Interviewer: The target is small ribosomal subunit protein bS20, from Gammaproteobacteria: MANSPQSKKRARQNENSRKHNTSLRSMARTYMKKIHVQIAEGNYEGAKAAFLQAQPILDSMINKGIFPKNKVARIKSRLNVKVKALQAA

The starting design is a 63-residue minibinder: MKLTKRQRLRRLKLEAYMDVVEFLEEEAKDEGEGSEEILEEIEWWKRKIAELMEEIEEDEEEQ

How does it sit?

Designer: All structures and outcomes here come from computation rather than measurement. The binder's first helix lies along the target's helices. Its Leu12 meets target Lys82, Ala85 and Leu86, its Val20 meets His36, and its Phe23 nestles among Arg29, Met32, Phe67, Lys71 and Ile75. Acidic binder residues pair with surrounding lysines and arginines, while the second helix reaches target Arg29 and Lys33.

Interviewer: What's V20F likely to do to binding?

Designer: Likely enhance it. Valine touches only target His36, whereas phenylalanine also reaches Met32 and Lys33. The broader packing seems to outweigh binder Ala16 and Asp19 losing touch with His36. This becomes the running best.

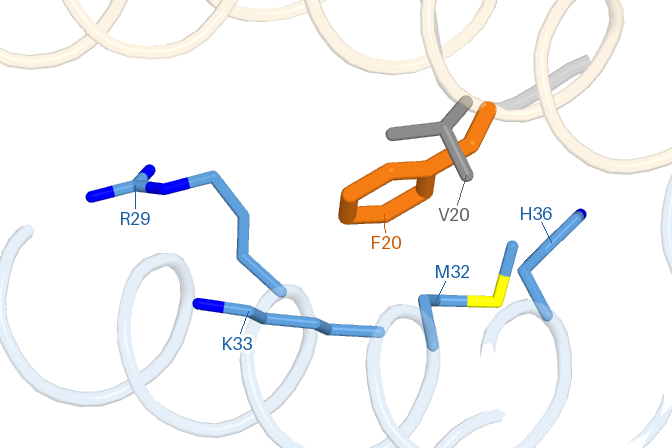
V20F beside target Arg29, Met32, Lys33 and His36, with the old side chain gray, the new one orange and target residues blue. These views use one predicted model apiece and draw its polar contacts as dashes; the description keeps to bonds found in a majority of the models.

Interviewer: Could F23I with E27W weaken the interaction?

Designer: Yes, it likely weakens it greatly. Of Phe23's target partners, isoleucine keeps only Ile75. Tryptophan finds new packing but gives up Glu27's salt bridges to target Arg25, Arg29 and Lys71. Either loss could be responsible, and neither replacement stays.

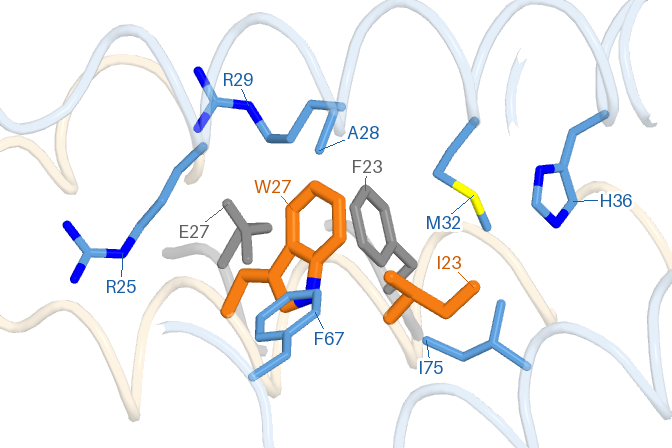
F23I and E27W near target Arg25, Arg29, Met32, Phe67 and Ile75.

Interviewer: What would you expect from K5R with E31A?

Designer: Stronger binding, probably. Arginine keeps lysine's contact with target Ala89 and adds a hydrogen bond to its backbone. Alanine drops the salt bridge that Glu31 makes with target Arg29 in the running best. Their contributions can't be separated, and both carry forward.

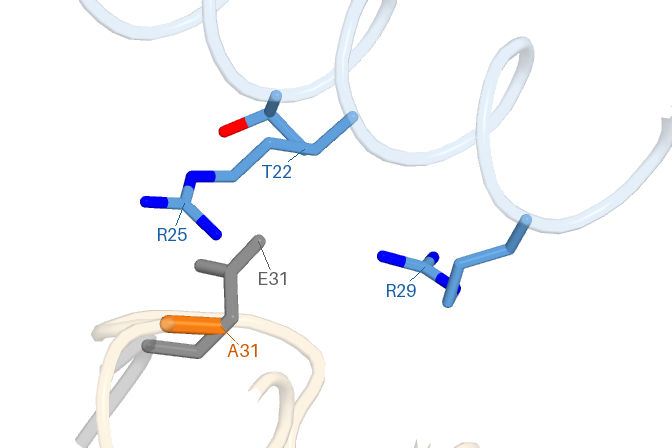
E31A with target Thr22, Arg25 and Arg29.

Interviewer: What's E41D likely to do?

Designer: Likely diminish binding. Both acids pair with target Lys33, and contacts elsewhere are both gained and lost. The shorter aspartate may make that bridge less comfortably, but the contacts don't settle it. Glu41 stays.

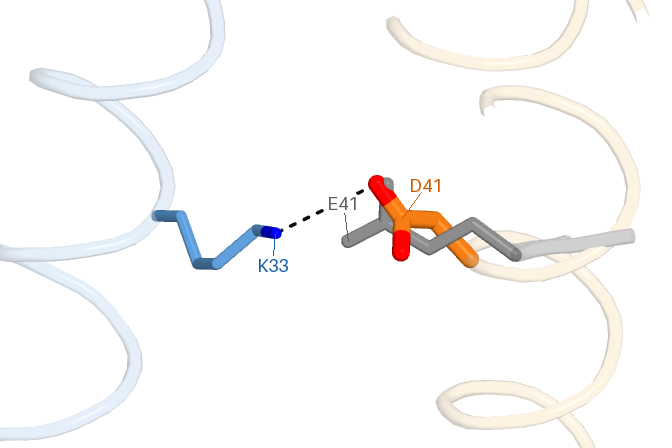
E41D beside target Lys33.

Interviewer: Could L9F, A16E and F20M together weaken the interaction?

Designer: Yes, a large weakening is predicted, so they are dropped. Binder positions 9 and 5 both lose target Ala89, suggesting that end of the helix sits less well. Ala16 touches only target Ile39, while glutamate adds a hydrogen bond to His36 and a salt bridge to Lys82. Methionine keeps Phe20's partners. Attractive new contacts evidently don't guarantee a better design.

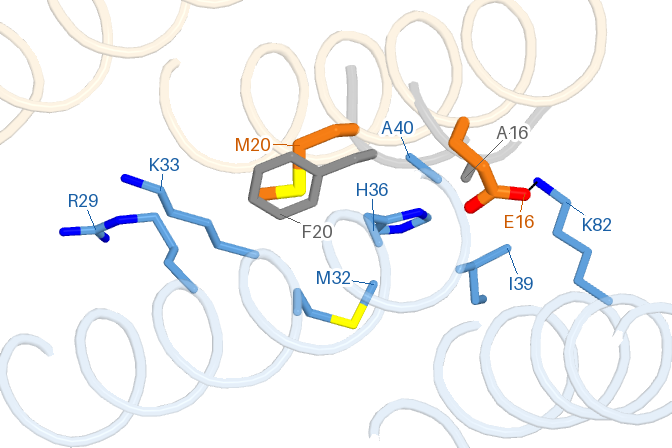
F20M and A16E among target Met32, Lys33, His36, Ile39 and Lys82.

Interviewer: What would you expect if D30A and W45F were applied?

Designer: Expect stronger binding, probably. By now Asp30 only grazes target Arg25 and Lys71, so alanine sacrifices little and may favor the helix. Phenylalanine rests on target Lys33 and Val37 as tryptophan does, and binder Leu12 gains target Ile39. No single cause stands out, and both join the running best.

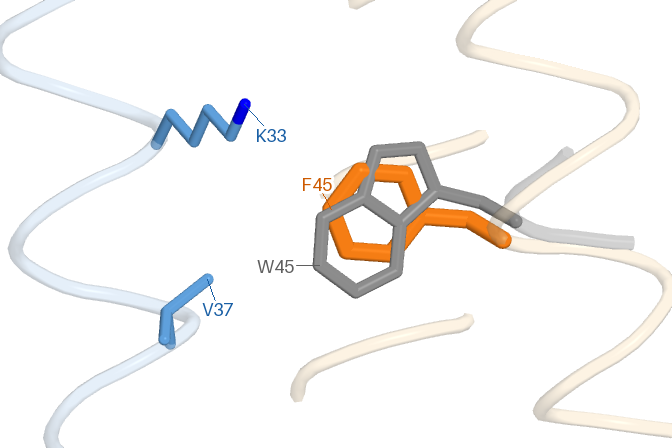
W45F beside target Lys33 and Val37.

Interviewer: What are A16E, Y17K and E27K likely to do to binding?

Designer: Likely diminish it sharply, and none is kept. The variant can't be placed reliably, so its contacts are unknown. In the running best, Ala16 and Tyr17 touch target Ile39 and Ala40 respectively, and Glu27 pairs with Arg25, Arg29 and Lys71. That basic patch would plausibly repel a lysine, though the other replacements may contribute.

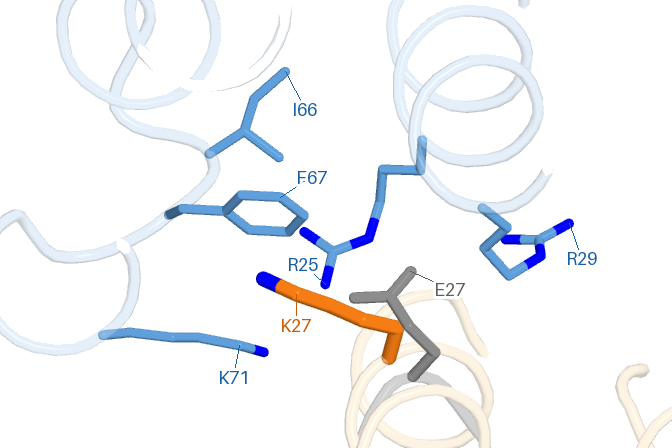
E27K, with the variant laid onto the earlier design's pose, near target Arg25, Arg29, Phe67 and Lys71.

Interviewer: Could E15A weaken the interaction?

Designer: Unlikely; it should stay similar. Either side chain only brushes target Lys82, so there seems little to lose. The running best keeps Glu15.

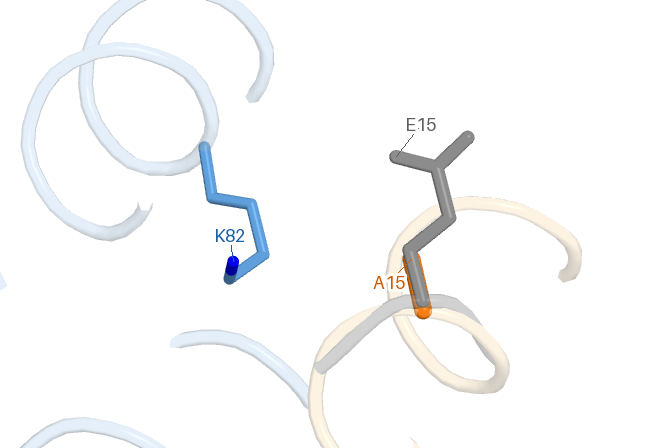
E15A beside target Lys82.

Interviewer: What would you expect from E22V?

Designer: Expect roughly unchanged binding. Valine loses the salt bridges to target Arg74 and Arg78, while binder Ala16 gains contact with His36. That may compensate, or the bridges may be worth little because water competes for the charges. Glu22 remains.

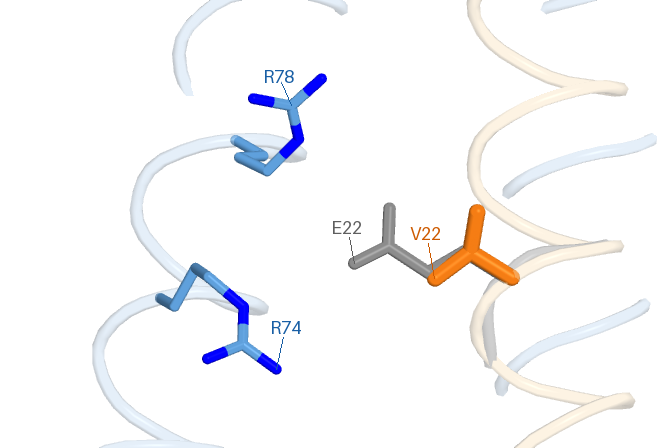
E22V with target Arg74 and Arg78.

Interviewer: What's F20T with F23I likely to do to binding?

Designer: Likely diminish it a great deal. Threonine hydrogen-bonds to target His36 but loses the ring's packing there and on Met32 and Lys33. Isoleucine keeps target Met32 and Ile75 but loses Arg29, Phe67 and Lys71. Binder Phe45 also loses its contacts. The smaller side chains probably leave this surface poorly covered, and both phenylalanines stay.

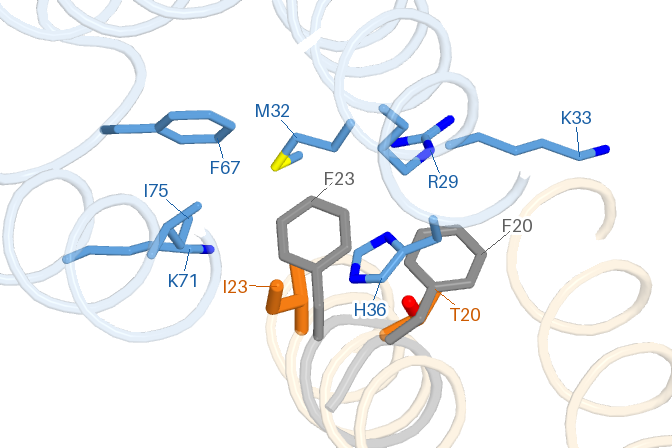
F20T and F23I among target Met32, Lys33, His36, Phe67 and Ile75.

Interviewer: Could a trial of K13L, I38L and E41R weaken the interaction?

Designer: Yes, it likely weakens it severely, so it is set aside. The leucines preserve the contacts with target Ala40 and Arg29 respectively. Arginine, however, loses Glu41's bridge to target Lys33 and puts positive charge near Arg29. That reversal is the natural suspect, though it isn't isolated.

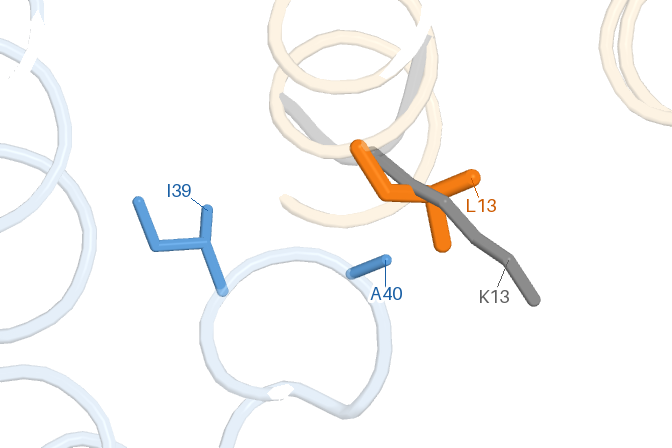
K13L beside target Ile39 and Ala40.

Interviewer: What would you expect from E27N with I38V?

Designer: Weaker binding, likely. Valine touches target Arg29 as isoleucine does, but neutral asparagine only skims Arg25 and Arg29, and all of Glu27's salt bridges vanish. This suggests the negative charge matters here. Neither is kept.

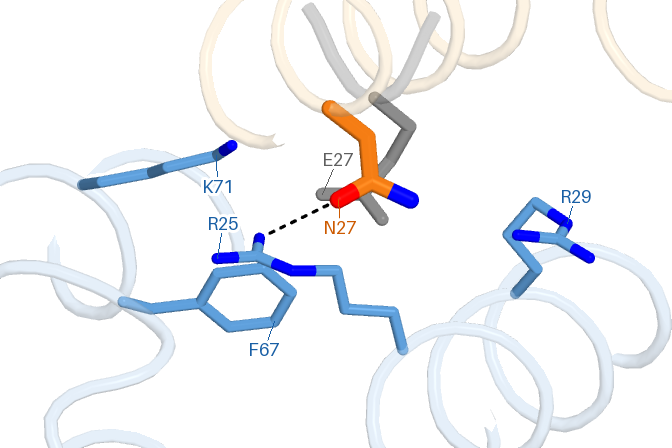
E27N with target Arg25, Arg29, Phe67 and Lys71.

Interviewer: What's L9Y likely to do?

Designer: Likely diminish binding greatly. Leucine lies against target Ala89, whereas tyrosine meets Leu86 instead. Phenylalanine here also loses Ala89 in its combined trial, so an aromatic ring may fit poorly, although this modest shift hardly explains so large a drop. Leu9 stays.

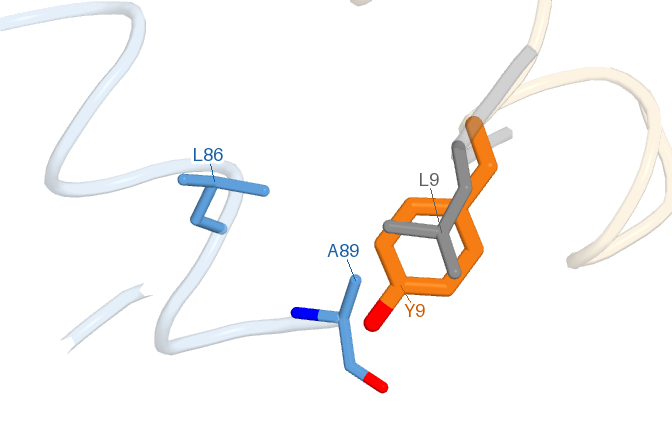
L9Y beside target Leu86 and Ala89.

Interviewer: Could K13T, Y17F and F20I weaken the interaction?

Designer: Yes, probably by a lot, and none carries forward. No dependable arrangement emerges for this variant. In the running best, Lys13 and Tyr17 touch target Ala40, and Phe20 covers Met32, Lys33 and His36. Losing that ring could hurt, as could threonine's poor helix-forming tendency, but both are conjecture.

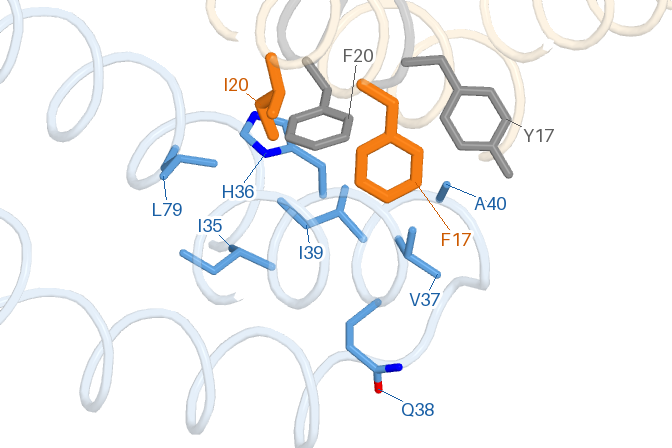
F20I and Y17F, with the variant laid onto the earlier design's pose, near target His36, Val37, Ile39 and Ala40.

Interviewer: What would you expect if K2P, L52A and M53K were applied?

Designer: Expect stronger binding, probably. Binder position 2 is in a loop and the others are in the second helix, and none holds a lasting contact with the target before or after. An effect on the binder's own fold is possible, but the contacts offer no explanation. All three enter the running best.

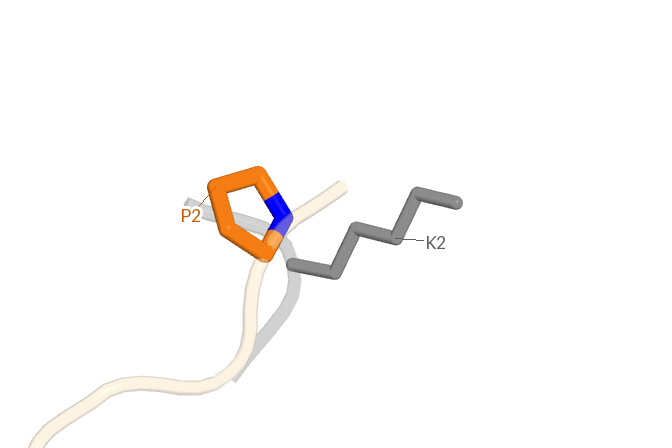
K2P, with no target residue close enough to be drawn.

Interviewer: What's R8V likely to do to binding?

Designer: Likely nothing. Arginine makes only glancing contact with target Ala88 and Ala89, and valine settles against Ala89, apparently adding too little to matter. Arg8 stays.

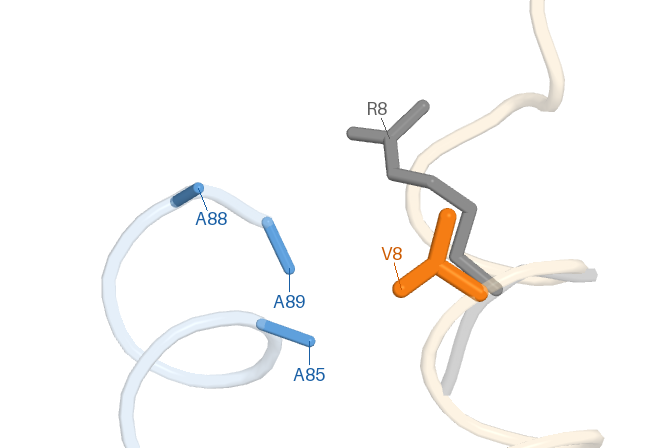
R8V with target Ala85, Ala88 and Ala89.

Interviewer: Which design is best overall?

Designer: The one carrying K2P, K5R, V20F, D30A, E31A, W45F, L52A and M53K: MPLTRRQRLRRLKLEAYMDFVEFLEEEAKAAGEGSEEILEEIEWFKRKIAEAKEEIEEDEEEQ

It is predicted to bind far better than the start, with a confidently modelled interface.

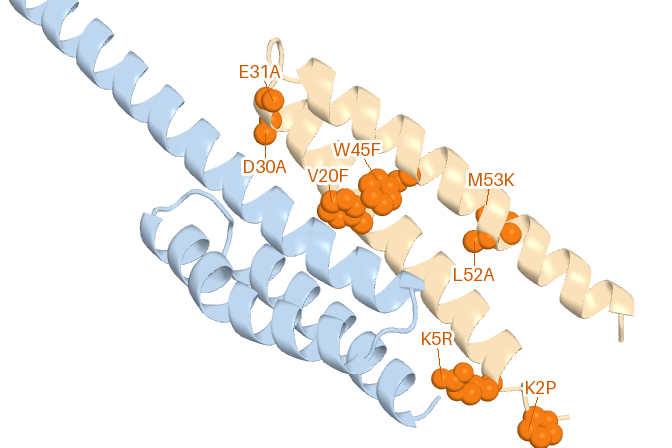
The whole final complex, with the target pale blue, the binder pale orange and side chains that differ from the start as orange spheres.

Interviewer: So what does this target want from a binder?

Designer: The predictions favor an aromatic center flanked by acids. Binder Phe20 covers target Met32, Lys33 and His36, and is the only gain traced to a single replacement. Binder Phe23 spans target Arg29, Met32, Phe67, Lys71 and Ile75, and Glu27 pairs with Arg25, Arg29 and Lys71, though the evidence for both comes from combined trials. At binder position 41, glutamate is favored over aspartate opposite target Lys33.

Toward the target's end, the favored design keeps Leu9 against Ala89 and Leu12 against Lys82, Ala85 and Leu86. Binder positions 8, 15 and 22 tolerate the replacements tried, so not every salt bridge appears essential. The predictions argue against aromatic rings at 9, smaller side chains at 20 and 23, losing the acid at 27, and positive charge at 27 or 41, where the target is already basic.